Shaping an antibody interface against a DUF721 protein

A lone histidine, set in a loop between a glycine and a glutamine, is the only aromatic residue in this site on a DUF721 domain-containing protein from Marinilabiliaceae. The rest is mostly helical, mixing hydrophobic and charged side chains. The binder is an antibody Fv. All structures and binding effects described here are computed predictions, not laboratory measurements.

Target sequence: MERKDAQHIKSIIKEYLSQNRDLDHKMLENRVVRSWEKVIGKTVARATTNIYVYQGTLYLSINSSVMRNELLMLKDKIMQALNEEVGHQIVTAIVIR

Starting Fv: VH: EVQLQESGPSLVKPSQTLSLTCSVTGDSVTSNFWSWIRKFPGNKLEYMGYISSGGSTRYHPSLKSRISITRDTSKNQYYLQLNSVTTEDTATYYCARSPNDYWGQGTSVTVSS VL: DIVLTQSPATLSVTPGDSVSLSCRASQSVFNPLHWYQQKSHESPRLLIKYASTLESGIPSRFSGSGSGTDFTLSINSVETEDFGMYFCQQSFDRPLTFGGGTKLEIK

Computed backbone of the complex, before any changes:
């Protein structure tokens, strides 16, 4: 069981890391990718053949043309849901291929 | 081990500002979403808004003109400010960590003359 | 705003019964649909997150299913401690919204 002092130290370290934008940005990008299935569900995740974040853009490769068209109409909502899952405004654009 | 505790007045007069504090232990207010949710008489729940780990806020559109959620990282607290209250704001107010897996015990606020 | 409609409004059962509670969304919320229990004089308690993921510490008699617009919370063999209010909540679209609740009460 961690002591109260250890909990405060962990909190200070977390705050310090969030202030180091380059490291935190990479961590948050990875969390966005890991959150894809939670947000969009198993069916869409299984149709997702590639997913990554580059310079604030989430790139999605979807192997169903019907599903791609649906997701294209929902880009803003998907962005908001993913960013809120990770707690930061990381994704600023979505590209669906 | 994460704990949230609401504090603030239980009675507020109409047209005044409701100010509530959520004190957080066991986690940092900079590490997750931190939300305010209220429950009206009649068991209706309303998600009022949040502050993200990065400090961005989002508010329910019906409240946007009069709500503010802020935080103090040195005290590990976050705050609700609701301006120009009416009797329709009478509710139990909860603070919660997203995805709402930890809730405070709730604080009952009555808006009455 | 996405409206979540819960049915039935009240469900009267005997301990040991198995029950299903419905939550229907006015438009697709995909997977971020969460279920809460609230007993009298208590704070809400998260049961199920993301449609079907059981929250840590919640008994396995609770389960969630569905996606898109139709979601179900199932309780296998209701226990006396399960009576209370049940709410669904979506976190796909803004504003975040709750359902109106289902009251589970003893018959």

Numbering runs sequentially along each chain. At the start, the heavy chain meets target Glu84 and the loop around His88, while the light chain covers the helices around target Val39 and Lys77. Each mutant is made from, and compared with, the best design so far, called the parent sequence.

Mutant 1. Heavy-chain Ser52Asp, in CDR-H2, is predicted to bind more tightly. The serine has no lasting contact with the target, whereas the aspartate rests against target Gln89 and hydrogen-bonds to it. Its longer reach and its hydrogen-bond acceptors probably suit the glutamine. The edit enters the parent sequence.

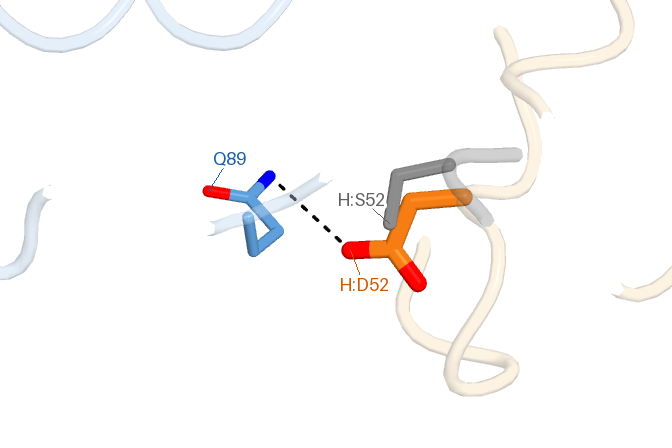
Heavy-chain Ser52Asp beside target Gln89, with the old binder laid onto the new pose, the old side chain gray, the new one orange and the target residue blue. Here and below, any dashes link polar atoms that lie close in one sampled model; the discussion ignores those that don't recur across predictions.

Mutant 2. With light-chain Phe92Tyr and Leu96Ser, both in CDR-L3, the modelled interaction gets much weaker. Phe92 lies against target Leu74, Lys77 and Ile78, but tyrosine keeps only Lys77. Serine gives up the leucine's faint contact with target Glu84, and heavy-chain Phe33 loses target Gln89. A hydroxyl may be unwelcome on this hydrophobic patch, though either edit could be responsible. Neither is kept.

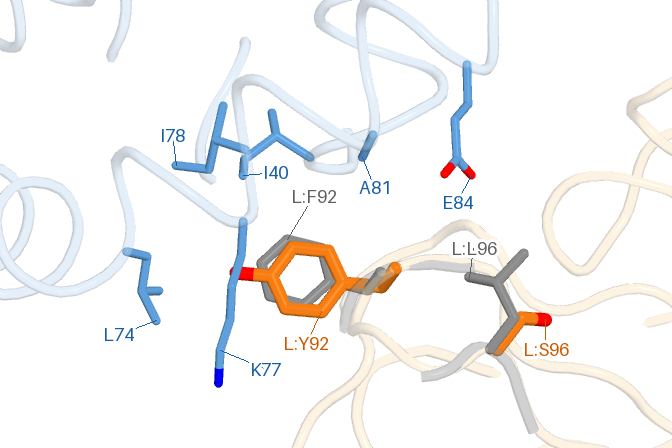
Light-chain Phe92Tyr and Leu96Ser with target Leu74, Lys77, Ile78 and Glu84.

Mutant 3. Heavy-chain Tyr50Gly and Ser53Thr, in CDR-H2, are together strongly disfavored by the calculation. Glycine removes both the ring that leans on target Glu84 and the hydroxyl that bonds to it. Threonine turns a glancing contact into hydrogen bonds with the target Gly87 backbone, but the pose shifts, and heavy-chain Ser31 and Phe33 lose contacts with that loop. The missing tyrosine seems the likelier cause, and the parent sequence stands.

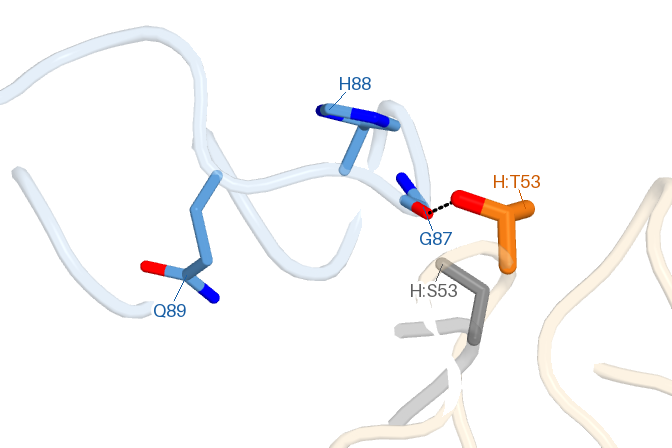
Heavy-chain Ser53Thr beside target Gly87, His88 and Gln89.

Mutant 4. The pairing of heavy-chain Asn32Gln (CDR-H1) and light-chain Tyr50Gly (CDR-L2) underperforms in silico and is dropped. Either amide only brushes target Gly87. The tyrosine, however, covers target Lys38, Val39 and Glu85 and hydrogen-bonds to the last, while glycine merely grazes Lys38. A new salt bridge from light-chain Lys49 to target Glu85 may soften the loss.

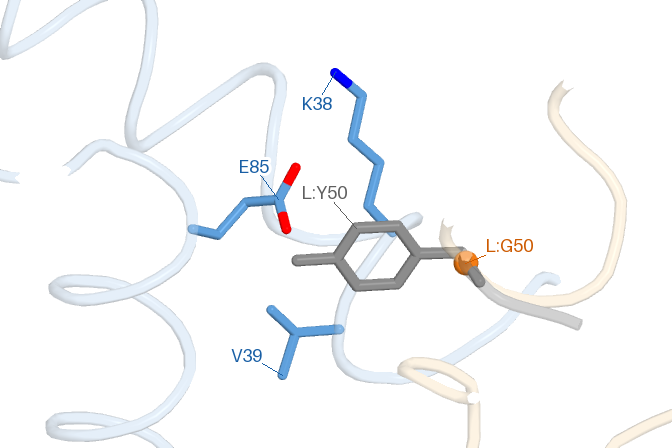
Light-chain Tyr50Gly with target Lys38, Val39 and Glu85.

Mutant 5. Light-chain Phe30Gln, in CDR-L1, is predicted to bind far more weakly. The phenyl ring sits on target Ile40 and Leu74, and a polar amide is presumably a poor partner for these hydrocarbon side chains. The mutant cannot be placed reliably on the target, so its contacts are unknown. Phenylalanine stays.

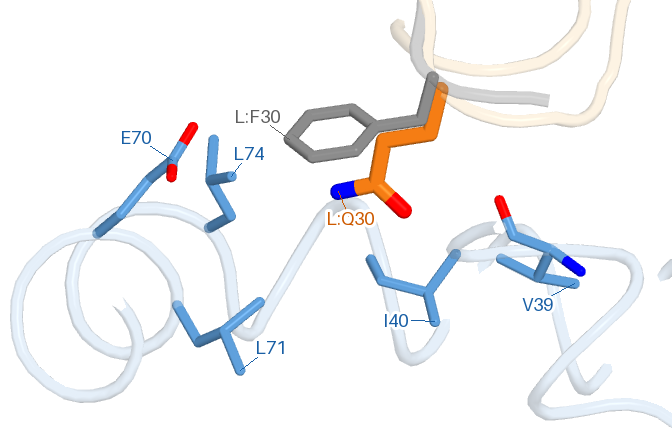
Light-chain Phe30Gln laid onto the parent pose, near target Val39, Ile40 and Leu74.

Mutant 6. Heavy-chain Phe33Tyr, in CDR-H1, makes the modelled interaction much weaker. Phenylalanine spans target Asn83, Glu84, Gly87, His88 and Gln89. Tyrosine retains only Glu84 and Gly87, and heavy-chain Asp52 also lets go of target Gln89. The ring apparently occupies a niche that accommodates an extra hydroxyl poorly, and the edit is discarded.

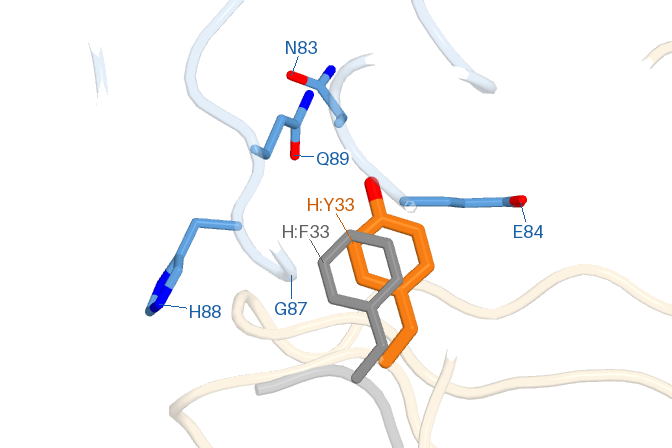
Heavy-chain Phe33Tyr among target Asn83, Glu84, Gly87, His88 and Gln89.

Mutant 7. Light-chain Asn31Asp, in CDR-L1, is heavily disfavored by the calculation. Asparagine touches target Lys38 and Gly41 and hydrogen-bonds to the Lys38 backbone; with aspartate, no trustworthy pose emerges. Although similar in shape, aspartate has a negative charge and no side-chain donor, which would plausibly sit badly against a backbone carbonyl. Asparagine is retained.

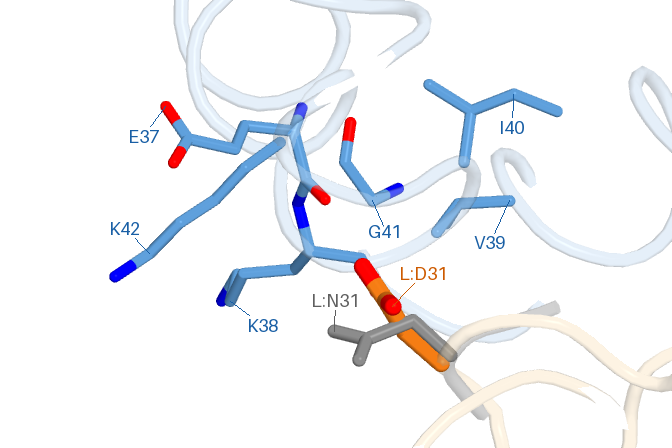
Light-chain Asn31Asp laid onto the parent pose, near target Lys38, Val39 and Gly41.

Mutant 8. Light-chain Phe30Leu (CDR-L1) with Arg94Tyr (CDR-L3) underperforms by a wide margin in silico. In the parent sequence, Phe30 covers target Ile40 and Leu74, while Arg94 bonds to the target Gln80 backbone and forms a salt bridge with target Glu84. Leucine offers less surface and tyrosine no positive charge, so either could matter, but the mutant's placement is too uncertain to show new contacts. Both edits are set aside.

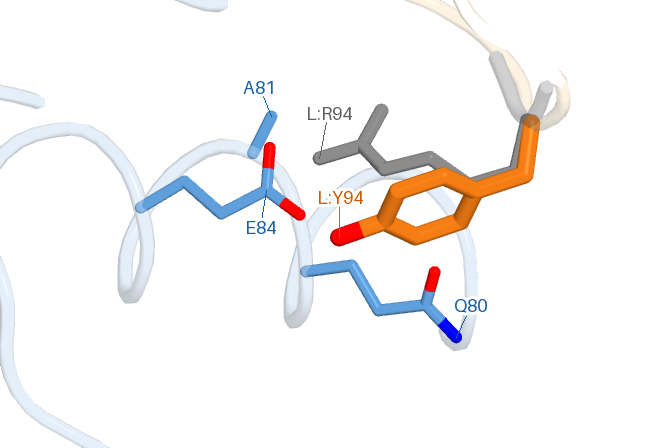
Light-chain Arg94Tyr laid onto the parent pose, near target Gln80, Ala81 and Glu84.

Mutant 9. With heavy-chain Gly54Arg (CDR-H2) and Pro99Arg (CDR-H3), the modelled interaction gets stronger. Neither old residue engages the target consistently. Arg54 now lies along target Gln89 and bonds to its backbone, while heavy-chain Asp52 keeps only its hydrogen bond there. Arg99 reaches target Glu85, despite approaching the like charge of target Arg31. Long side chains seem to bridge unused gaps, though their separate contributions are unknown. Both are carried forward.

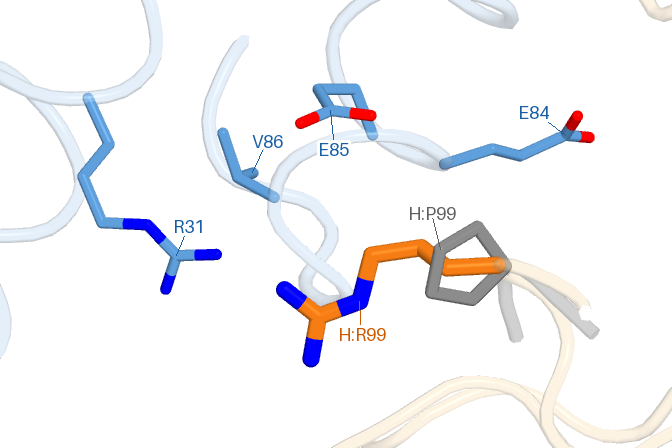
Heavy-chain Pro99Arg with target Arg31, Glu84 and Glu85.

Mutant 10. Heavy-chain Ser31Leu, in CDR-H1, leaves predicted binding about the same. A backbone hydrogen bond to target His88 gives way to packing against that histidine, and light-chain Asn31 loses its backbone bond to target Val39. Gains and losses may roughly cancel. The parent sequence keeps serine.

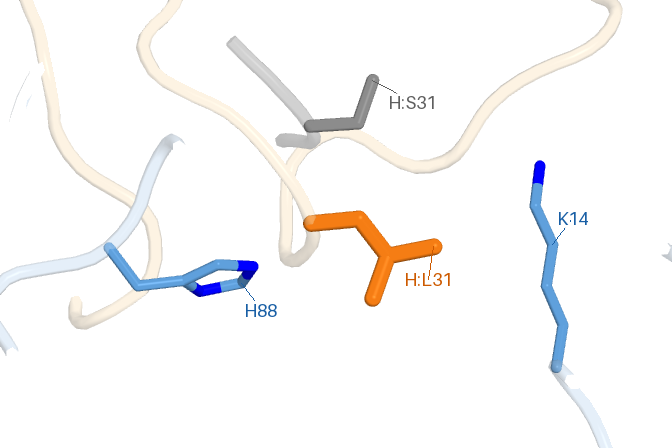
Heavy-chain Ser31Leu with target Lys14 and His88.

Mutant 11. Carrying heavy-chain Asp52Leu (CDR-H2) and light-chain Pro32Val (CDR-L1), this mutant is predicted to bind much more weakly. Leucine cannot reproduce the aspartate's hydrogen bond and hardly meets target Gln89. Valine contacts target Val39 as proline does, but neighboring light-chain Asn31 loses its hold on target Lys38, and heavy-chain Arg99 leaves target Glu85. The cost may come from both chains, and neither edit is adopted.

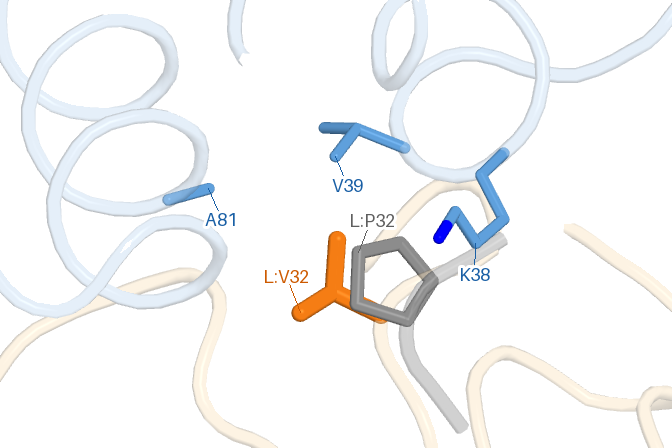
Light-chain Pro32Val with target Lys38, Val39 and Ala81.

Mutant 12. Heavy-chain Ser53Asp (CDR-H2) plus light-chain Pro32Ala (CDR-L1) outperforms the parent sequence in silico. Aspartate preserves the serine's hydrogen bond and packing with target His88 and adds a bond to the target Gln89 backbone. Alanine only skims target Val39, which light-chain Phe92 now contacts, and heavy-chain Asp52 settles back against Gln89. The richer bonding to the loop is a plausible explanation, although the alanine may contribute. Both edits join the parent sequence.

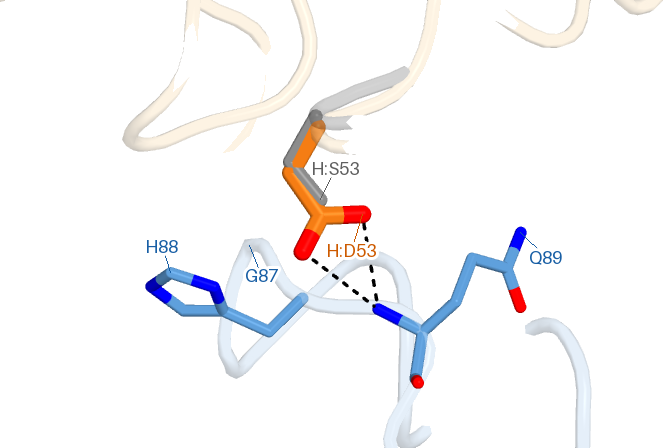
Heavy-chain Ser53Asp beside target Gly87, His88 and Gln89.

Mutant 13. After heavy-chain Asn32Thr, in CDR-H1, the modelled interaction is essentially unchanged. Threonine fits against target Gly87, which asparagine scarcely reaches, and bonds to its backbone. Heavy-chain Arg99 also gains a bond to the target Glu85 backbone. These contacts do not explain the neutral result, and the edit is not kept.

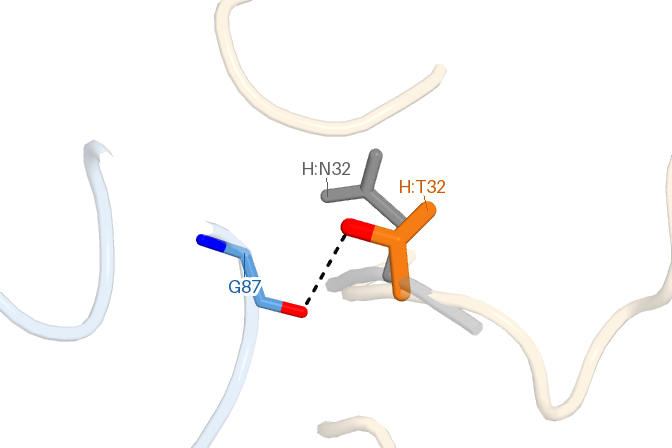
Heavy-chain Asn32Thr beside target Gly87.

Mutant 14. Heavy-chain Asp52Ser and Asp53Leu, in CDR-H2, are jointly disfavored by the calculation, and sharply so. Serine disengages from target Gln89, while leucine rests on target Gly87 and His88 without the aspartate's hydrogen bonds. Heavy-chain Arg54 and Arg58 also lose their bonds to target Gln89 and Gln80, respectively. In line with mutant 1, this loop appears to prefer carboxylate partners. Both aspartates remain.

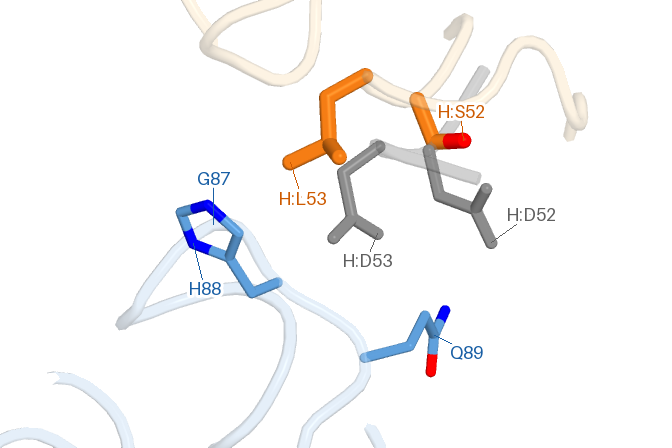
Heavy-chain Asp52Ser and Asp53Leu with target Gly87, His88 and Gln89.

Mutant 15. Combining heavy-chain Ser31Arg (CDR-H1) with light-chain Ala32Val (CDR-L1) makes the modelled interaction weaker. Arginine trades the backbone bond to target His88 for packing. Valine sits more fully on target Val39, yet light-chain Asn31 loses its bond to target Lys38 and its contact with Gly41. The same bond disappears in mutant 11, hinting that branched valine disturbs its neighbor, though it is never tested alone. The parent sequence is unchanged.

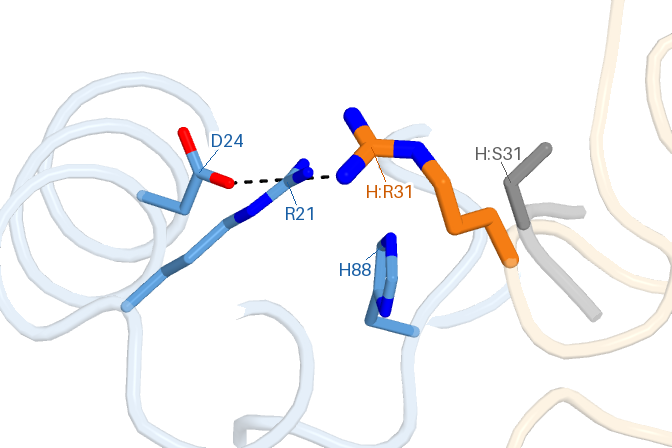
Heavy-chain Ser31Arg with target Arg21, Asp24 and His88.

Mutant 16. Heavy-chain Phe33Glu, in CDR-H1, is predicted to bind far more weakly. The ring's broad contact with the helix end and loop vanishes, leaving a negative charge close to target Glu84. Heavy-chain Tyr50 also loses Glu84, and heavy-chain Ser31 its bond to target His88. Lost packing and repulsion probably act together, and the edit is rejected.

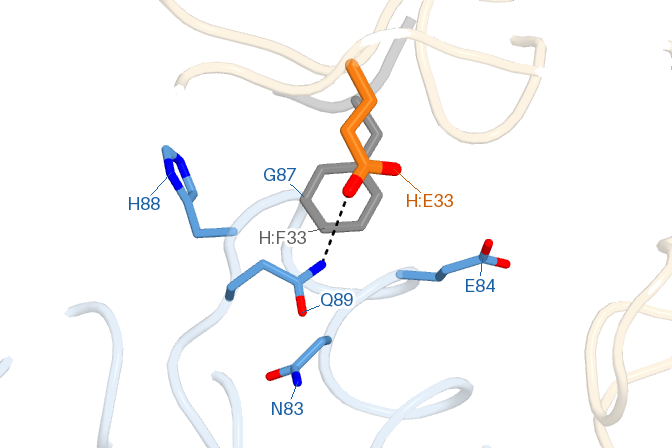
Heavy-chain Phe33Glu among target Asn83, Glu84, Gly87, His88 and Gln89.

The best design overall is mutant 12, which carries heavy-chain Ser52Asp, Ser53Asp, Gly54Arg and Pro99Arg, along with light-chain Pro32Ala. It far outperforms the starting Fv in silico, and its interface is predicted with confidence.

Final Fv: VH: EVQLQESGPSLVKPSQTLSLTCSVTGDSVTSNFWSWIRKFPGNKLEYMGYIDDRGSTRYHPSLKSRISITRDTSKNQYYLQLNSVTTEDTATYYCARSRNDYWGQGTSVTVSS VL: DIVLTQSPATLSVTPGDSVSLSCRASQSVFNALHWYQQKSHESPRLLIKYASTLESGIPSRFSGSGSGTDFTLSINSVETEDFGMYFCQQSFDRPLTFGGGTKLEIK

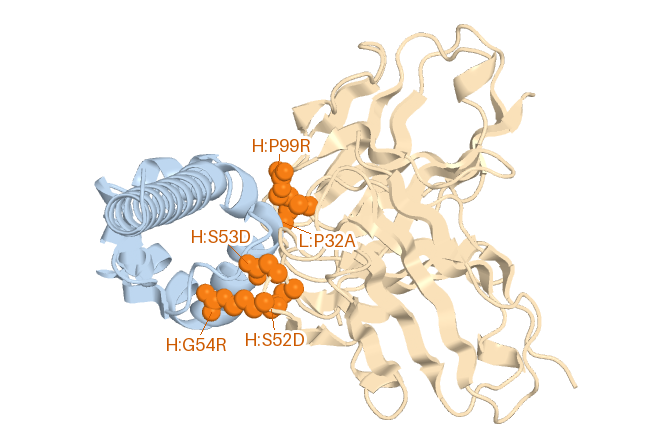
The whole final complex, with the target pale blue, the binder pale orange and the side chains that differ from the start as orange spheres.

Against this target, the predictions favor hydrogen-bonding partners for the His88 and Gln89 loop: aspartates at heavy-chain 52 and 53, and arginine at 54. Arginine at heavy-chain 99, facing target Glu85, and a small alanine at light-chain 32 accompany them. Of these, only Asp52 shows a predicted gain as a single edit.

The predictions also favor keeping the aromatic residues that carry the packing. Phenylalanine suits heavy-chain 33, where the target helix meets the loop, and light-chain 30 and 92, over target Ile40, Leu74 and Ile78. Tyrosine suits heavy-chain 50 and light-chain 50, where it bonds to target Glu84 and Glu85, respectively. Light-chain Asn31 supplies a neutral amide for the target backbone, and light-chain Arg94 a positive charge for Glu84.

The calculations disfavor a hydroxyl or an acid at heavy-chain 33, glutamine at light-chain 30 and aspartate at light-chain 31. Less directly, through paired edits, they argue against removing either tyrosine ring, tyrosine at light-chain 92, leucine in place of the CDR-H2 aspartates, and valine at light-chain 32.